# Side-chain swaps in a nanobody against a Glaciecola orphan protein

The site on this orphan protein from Glaciecola poses a mixed chemical problem. Its strands expose aliphatic and aromatic side chains close to glutamates, while the adjoining loops offer backbone polar groups, an aspartate and a lysine. A binder has to cover the nonpolar surface without stranding the polar groups away from water or a partner.

Target sequence: MARKTALQTLLETHPNLVHSELCKVTSHVQREEDGWFVNTLLIVKSDVPFIFKRRKKYKNLESSVVNLTYYPEVKEIAGMEFETMKVVRIKVS

Starting nanobody (VHH): DVQLQESGGGLVQAGGSLRLSCAASGSIDSFALTGWWRQAPGKEREFVARIFRGGTERLADSVKGRFTISIDSAENTLALQMNRLKPEDTAVYYCFASSIRRYWGQGTQVTVSS

Computed backbone of the complex, before any changes:
């Protein structure tokens, strides 16, 4: 019997979360907003951005391969709605 | 590999209704979002509706109040209920499902006669 990982437990308790592995980052833009660093990732073969915030600068992930746990979110910019993915867990592979 | 198959298209008079269904080869609940786009002859593919994992929905302004999107987890299908159809709703309707990669169905023709 295989032991459950922390990730498996997280996904079982939060069914709205999606987990994807081996996602290649093509672009990483980091902006400072109101005391937070907002990170926007573009992923190979994806047509929506992946976004997370940190209190400190995050290392540049461009060309890195990452594992992502996320959920979809809508952001409004200039009166238009954009589909994004909110990243709740990221780990460099 | 995900396969999506639409059904429920056809010919209907203006003011009528149709219900489209999309069956997925994998669990439809496993995707971050699912939805519908359409393409009329000579036009670019346009957004119709989507539903997020967790239930939040968005419909294009041109179909709000007339179309409803839903997921039936027990049947493993995504549905689009189309009411008060207009000739301008005539198009091929495509189901999509997405997480990192977006998958598309083959399309189903909806034709609304005046």
């Amino acid at each position: 019997m295989a032991r459950k990982t922390a990730l498996q437990t997280l996904l079982e308790t939060h069914p709205n979360l999606v987990h994807s592995e081996l996602c290649k980052v093509t672009s990483h833009v980091q902006r400072e907003e109101d005391g937070w660093f907002v990170n926007t990732l573009l992923i190979v073969k994806s047509d929506v951005p992946f976004i997370f915030k940190r209190r400190k600068k995050y290392k540049n992930l461009e060309s890195s391969v990452v594992n992502l746990t996320y959920y979809p979110e809508v952001k409004e910019i200039a009166g238009m709605e954009f589909e994004t993915m909110k990243v709740v867990r990221i780990k460099v592979s | 590999d995900v396969q999506l198959q639409e059904s429920g298209g056809g010919l209907v008079q203006a003011g009528g209704s149709l219900r489209l269904s999309c069956a997925a080869s994998g669990s439809i609940d496993s995707f971050a979002l699912t939805g519908w786009w359409r393409q009329a002859p000579g036009k670019e593919r346009e957004f119709v509706a989507r539903i997020f994992r967790g239930g939040t929905e968005r419909l294009a302004d041109s179909v709000k109040g007339r179309f409803t999107i839903s997921i039936d987890s027990a049947e493993n299908t995504l549905a689009l209920q189309m009411n008060r159809l207009k000739p301008e709703d005539t198009a091929v309707y495509y189901c999509f499902a997405s997480s990192i990669r977006r998958y598309w169905g083959q399309g189903t023709q909806v034709t609304v006669s005046s």

All structures and effects described here come from computation, and none was measured in an experiment. Residues are numbered sequentially along each chain, not by an antibody scheme. Each candidate is made from, and compared with, the best design so far, called the parent.

In the starting model, CDR1 places A32 against target P72 and M85. CDR2 contributes F52 and the arginines R50, R53 and R58. In CDR3, I100 meets a largely nonpolar patch, R101 lies near the like charge of target K45, and R102 pairs with target carboxylates.

## 1. S30P/R58P/R102L

The candidate S30P/R58P/R102L ranks lower than the parent. In the parent, S30 in CDR1 grazes target V18, R58 forms a salt bridge with target E81, and R102 pairs with target D47 and E83. The candidate has no reliable pose. Lost charge pairing or backbone strain from the prolines could be responsible, but the swaps cannot be judged separately.

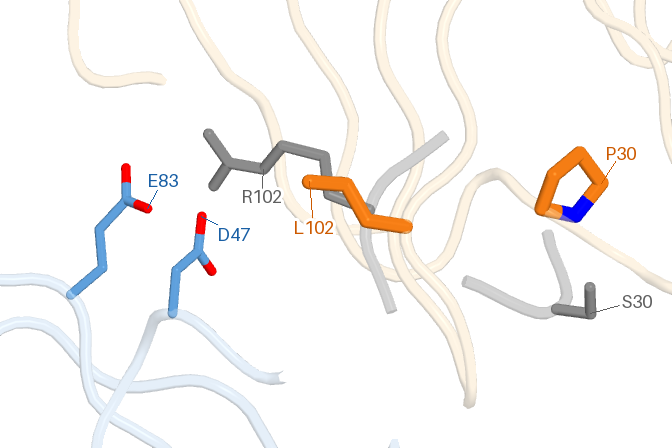
R102L and S30P are laid onto the parent's pose with target D47 and E83, old side chains in gray, new ones in orange and target residues in blue. In every panel, a dashed line is a polar contact in that particular model; the description keeps to bonds found in a majority of the models.

## 2. A32L

A32L in CDR1 is predicted to impair binding. The alanine methyl rests against target P72 and M85, and with leucine the nanobody can no longer be placed with confidence. Leucine suits such nonpolar neighbors chemically, so the likely difficulty is its size.

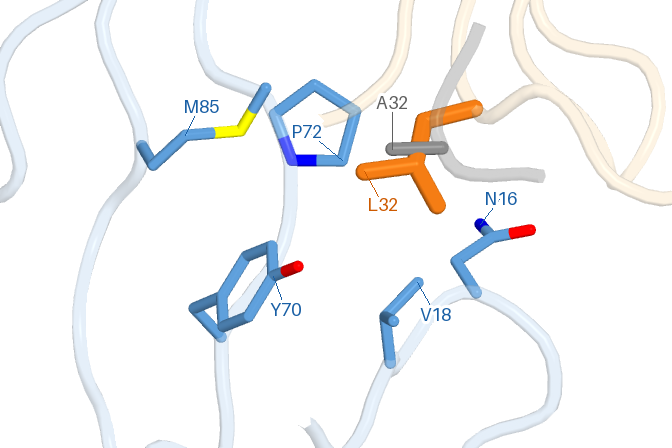
A32L is shown with target N16, V18, Y70, P72 and M85.

## 3. A32S/F52R/R58K

With A32S/F52R/R58K, the design ranks lower. The parent's A32 meets target P72 and M85, its F52 ring lies along target P72, E73 and V74, and its R58 pairs with target E81. No dependable complex emerges for the candidate. Lysine preserves the charge at 58, but serine and arginine bring polar groups to positions that made nonpolar contacts, which may be the greater cost.

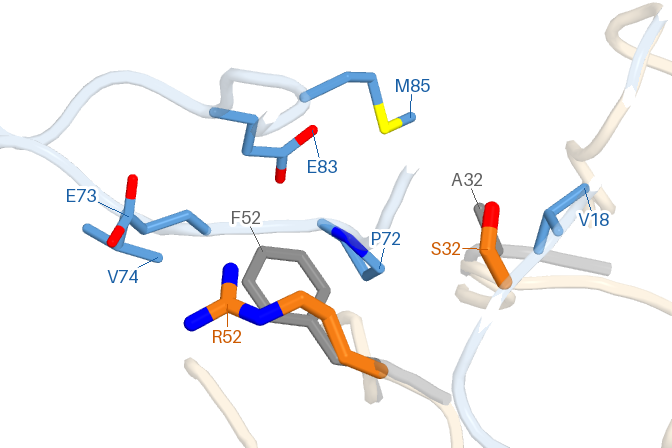
F52R and A32S are overlaid on the parent's pose near target P72, E73, V74 and M85.

## 4. I100Y

The CDR3 swap I100Y is predicted to be harmful. I100 nestles among target S20, C23, I43, F50 and Y70, and its backbone hydrogen-bonds to target S46. The tyrosine version has no well-defined placement. A long, rigid ring ending in a hydroxyl probably fits poorly where a compact, branched hydrocarbon sat.

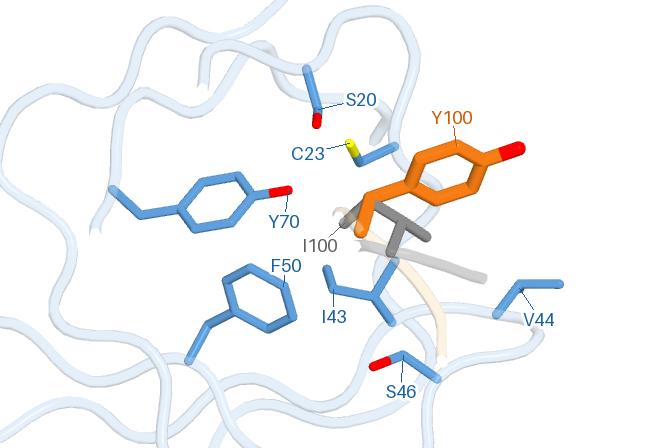
I100Y is shown among target S20, C23, I43, S46, F50 and Y70.

## 5. L33I

L33I ranks far higher and becomes the parent. Leucine at this CDR1 position only brushes target E83 and M85, whereas isoleucine settles against target P72 and M85, the same residues that binder A32 touches. The two side chains are isomers, so the gain points to shape. Branching closer to the backbone plausibly puts nonpolar bulk where the proline ring and methionine can meet it.

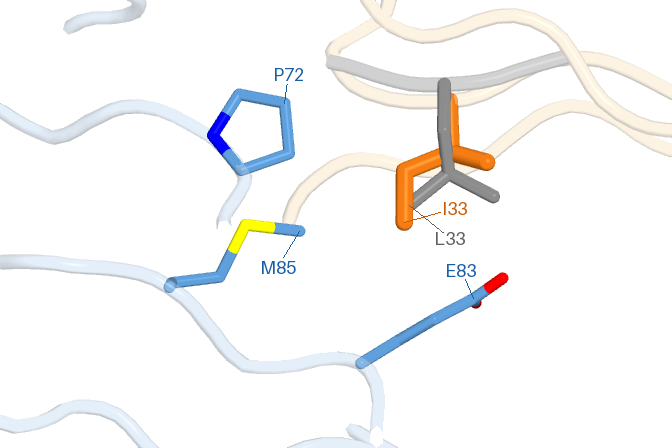
L33I is shown with target P72, E83 and M85.

## 6. I33R/R50K/F52R

I33R/R50K/F52R is predicted to impair binding severely. In the parent, I33 contacts target P72 and M85, F52 covers target P72, E73, V74 and E83, and R50 forms a salt bridge with that same E83. The candidate's binding mode is unresolved. Although acidic residues are nearby, added positive charge seems a poor replacement for the nonpolar cover over target P72, and the shorter lysine may also pair less well.

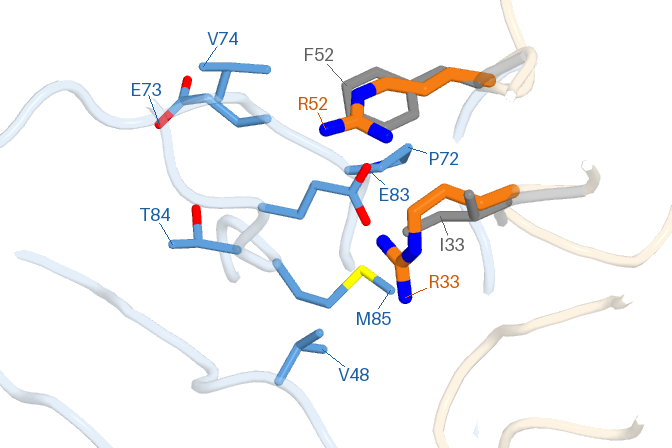
I33R and F52R are laid onto the parent's pose beside target P72, E73, V74, E83 and M85.

## 7. R50L/I100T/R102F

The combination R50L/I100T/R102F ranks lower. It removes the salt bridges from R50 to target E83 and from R102 to target D47, along with the isoleucine in the patch around target F50. The nanobody is modelled in a different pose: T100 hydrogen-bonds to target E33 and touches target V38, F102 lies against target I77, and L50 has no consistent partner. The move suggests that the replaced residues together help specify the original site.

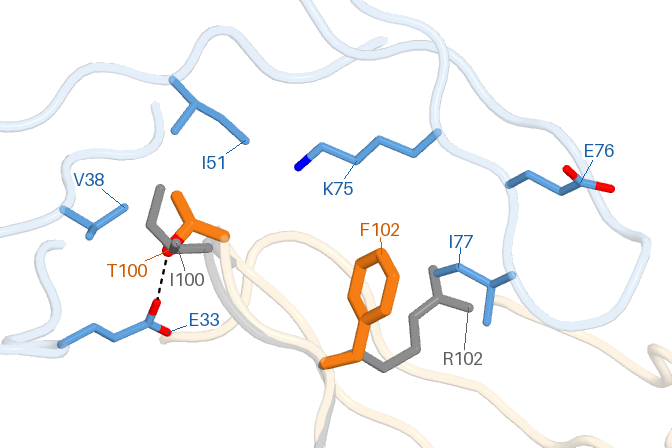
I100T and R102F are shown with the parent laid onto the candidate's pose, near target E33, V38 and I77.

## 8. R53K/G54S/R58H

R53K/G54S/R58H, all in CDR2, is predicted to improve binding, and the three swaps are carried forward. R53 hydrogen-bonds to the backbone of target P15 and leans on target N16 and V18. K53 keeps the N16 contact and bonds to the backbone of target L17 instead. S54 rests against target N16, which glycine hardly reaches, and H58 trades the salt bridge with target E81 for contact with target V74.

Nearby, binder I33 and R50 gain packing against target E83 while binder F52 loses it. The loop may simply fit more closely as a whole, and no single swap can take the credit.

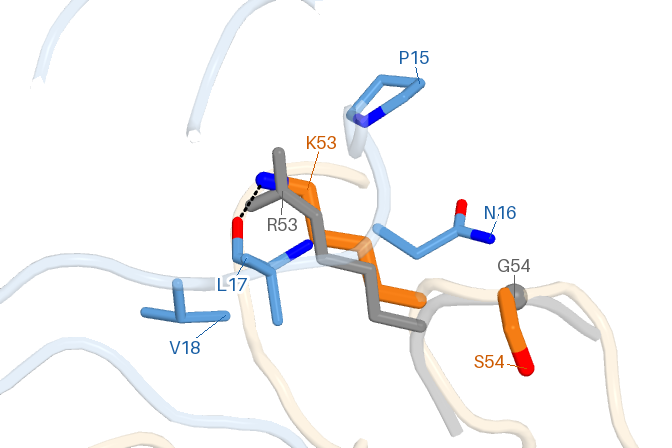
R53K and G54S are shown beside target P15, N16, L17 and V18.

## 9. S99G

S99G in CDR3 ranks far lower. Serine makes only glancing contact with target V18, S46, F50, Y70 and M85, and glycine sits similarly lightly against target V48, F50, Y70 and M85. These contacts do not explain so large a drop. One possibility is that glycine loosens the backbone that presents the neighboring I100.

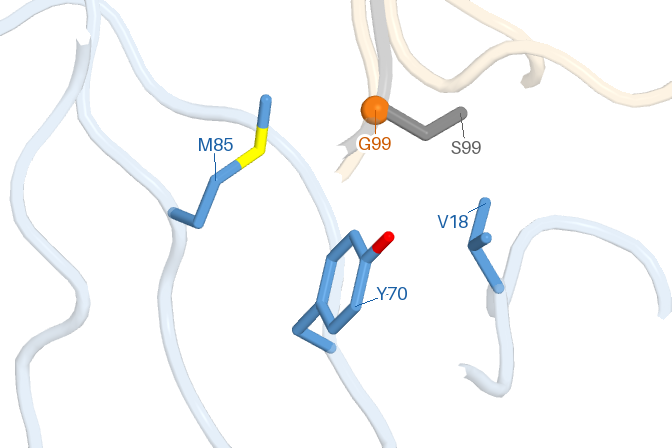
S99G is shown with target V18, Y70 and M85.

## 10. S99W

At the same position, S99W is predicted to be very harmful. Serine's light contacts around target V18, Y70 and M85 give way to a complex too uncertain to interpret. The indole probably needs more room than is available. Taken with the glycine result, this suggests that the position needs a side chain, but a small one.

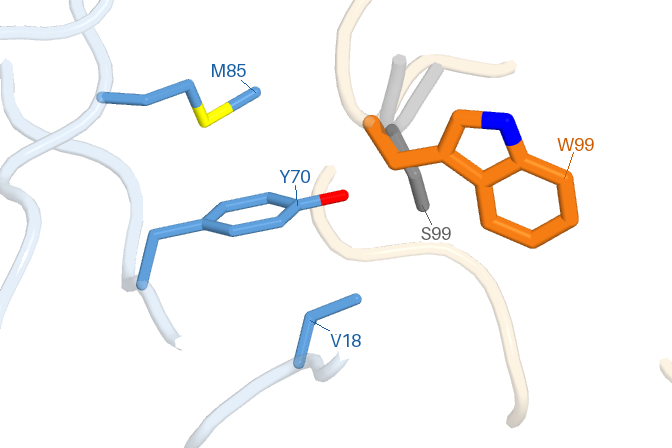
S99W is overlaid on the parent's pose with target V18, Y70 and M85.

## 11. K53Y

The K53Y candidate ranks far below the parent. K53 lies along target N16 and donates a hydrogen bond to the backbone of target L17, while the tyrosine version yields no trustworthy pose. A flexible chain with a charged tip is well suited to reaching backbone carbonyls, and both lysine and arginine find one in this target loop. A stiff aromatic ring may be unable to follow that path.

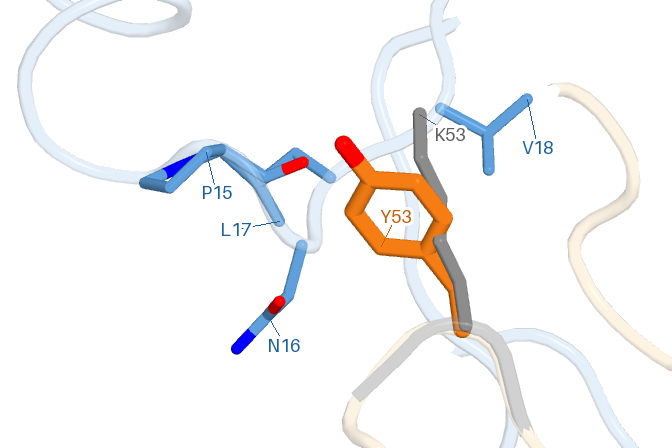
K53Y is laid onto the parent's pose beside target P15, N16, L17 and V18.

## 12. R50N/F52D/S99A

R50N/F52D/S99A is predicted to impair binding greatly. The parent's R50 touches target V74 and pairs with target E83, F52 covers target P72 through V74, and S99 skims the surface around target Y70. The candidate cannot be positioned reliably. Asparagine cannot form the salt bridge, and aspartate replaces a ring with negative charge near target glutamates. Either could be costly, and the share due to S99A is unknown.

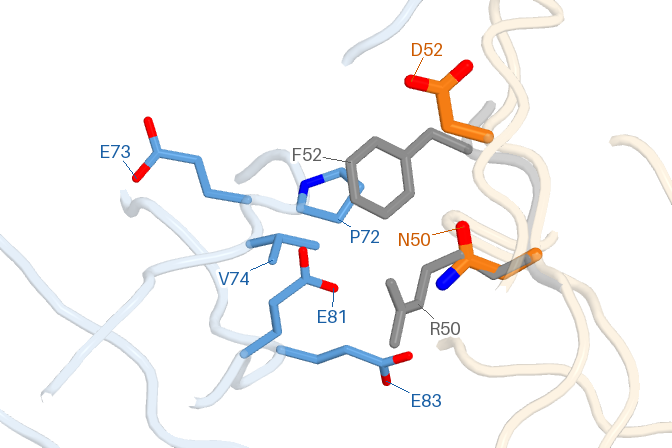
R50N and F52D are overlaid on the parent's pose with target P72, E73, V74, E81 and E83.

## 13. A32V

A32V ranks far lower. Alanine fits against target P72 and M85, and adding just two methyl groups leaves the nanobody without a convincing placement. As with leucine, crowding is the likely cause. Branching near the backbone is favored at neighboring position 33, but the preference does not carry over to 32.

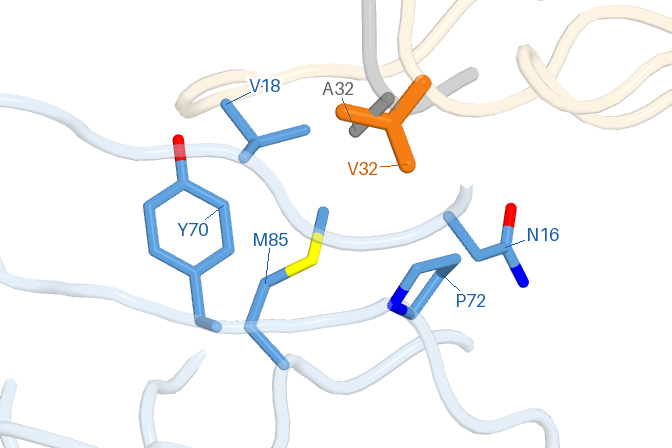
A32V is shown with target N16, V18, Y70, P72 and M85.

## 14. T34A

T34A is predicted to be helpful and joins the parent. Neither threonine nor alanine at this CDR1 position makes a persistent contact with the target, so the contacts offer no explanation. The smaller residue may act within the nanobody, letting the segment that carries A32 and I33 settle more favorably.

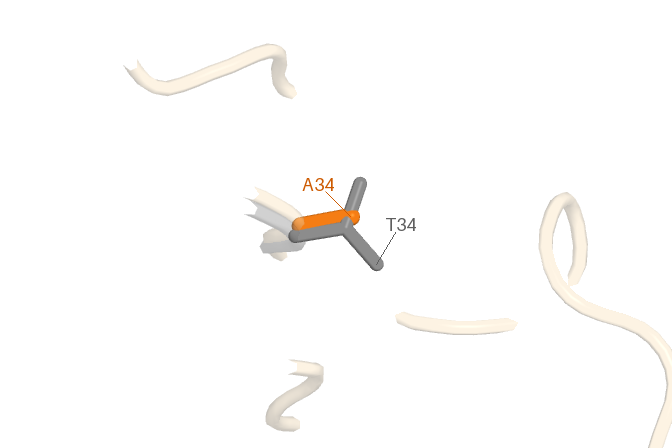
T34A is shown with no target residue close enough to be drawn.

## 15. A32F/K53R/I100L

With A32F/K53R/I100L, the design ranks far lower. The swaps alter A32 against target P72 and M85, K53 at target N16 and L17, and I100 in the patch around target I43 and F50. No credible pose shows what replaces these contacts. Phenylalanine at 32 is a natural suspect, given the leucine and valine results there and the presence of R53 in earlier parents, but its effect is not isolated.

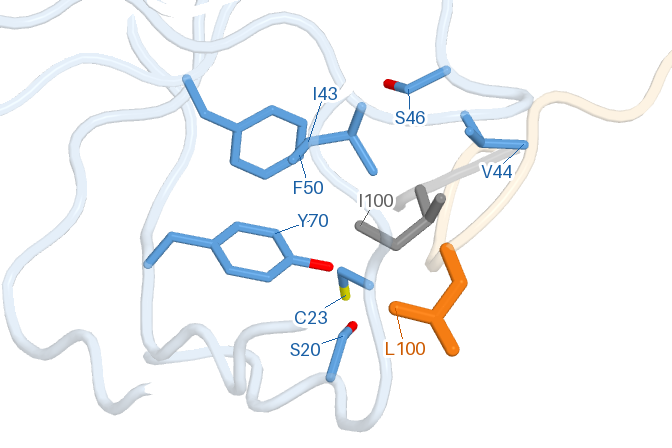
I100L is laid onto the parent's pose among target S20, C23, I43, F50 and Y70.

## 16. A32I/S99T/I100L

A32I/S99T/I100L is predicted to be strongly harmful. In the parent, A32 sits on target P72 and M85, S99 lightly touches target M85 and Y70, and I100 also meets Y70 in its patch. The candidate's placement is uncertain. Enlarging both small residues could overfill this region. Because I100L again comes with a bulkier residue at 32, leucine's own effect at 100 remains unknown.

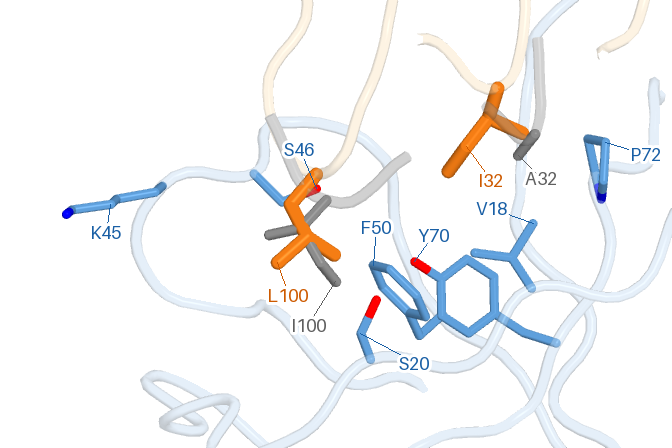
I100L and A32I are shown with target V18, S20, F50, Y70 and P72.

## 17. S30G

S30G is predicted to be harmless, ranking about level with the parent, and is not carried forward. Serine and glycine alike only graze target V18. The hydroxyl at this edge of CDR1 appears to contribute little, in contrast to the large cost of the same swap at 99.

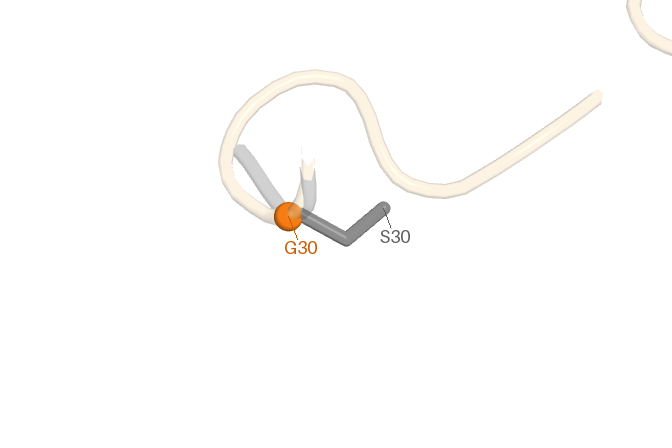
S30G is shown without target residues, as none is near enough to be drawn.

## The resulting design

Candidate 14 is the best overall. It carries L33I/T34A/R53K/G54S/R58H, ranks far higher than the starting nanobody, and has a confidently predicted interface.

Final sequence: DVQLQESGGGLVQAGGSLRLSCAASGSIDSFAIAGWWRQAPGKEREFVARIFKSGTEHLADSVKGRFTISIDSAENTLALQMNRLKPEDTAVYYCFASSIRRYWGQGTQVTVSS

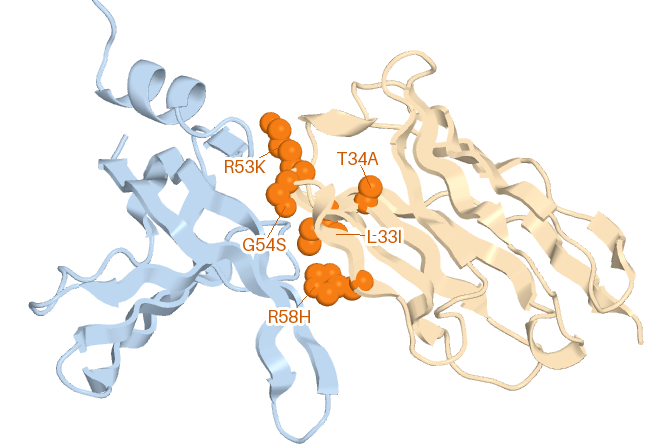
The whole final complex is shown with the target in pale blue, the binder in pale orange and the side chains that differ from the start as orange spheres.

## What this target wants from a binder

The predictions favor closely fitted nonpolar contact in two places. Around target P72, they favor alanine at binder position 32, isoleucine at 33 and the phenylalanine at 52, although F52 is only ever replaced alongside other swaps. In the patch lined by target C23, I43, F50 and Y70, they favor isoleucine at 100, with its backbone bonded to target S46 and serine beside it at 99.

Around this core, the favored design keeps R50 and R102 for salt bridges to target E83 and D47, and a flexible hydrogen-bond donor at 53 for the target's loop backbone. K53, S54 and H58 are supported as a set, which does without the salt bridge to target E81. Alanine is preferred to threonine at 34, apparently for indirect reasons.

The predictions argue against enlarging A32, putting glycine or tryptophan at 99, or putting tyrosine at 53 or 100. They also disfavor combinations that bring charge to 33 or 52, or that remove the arginines at 50 and 102.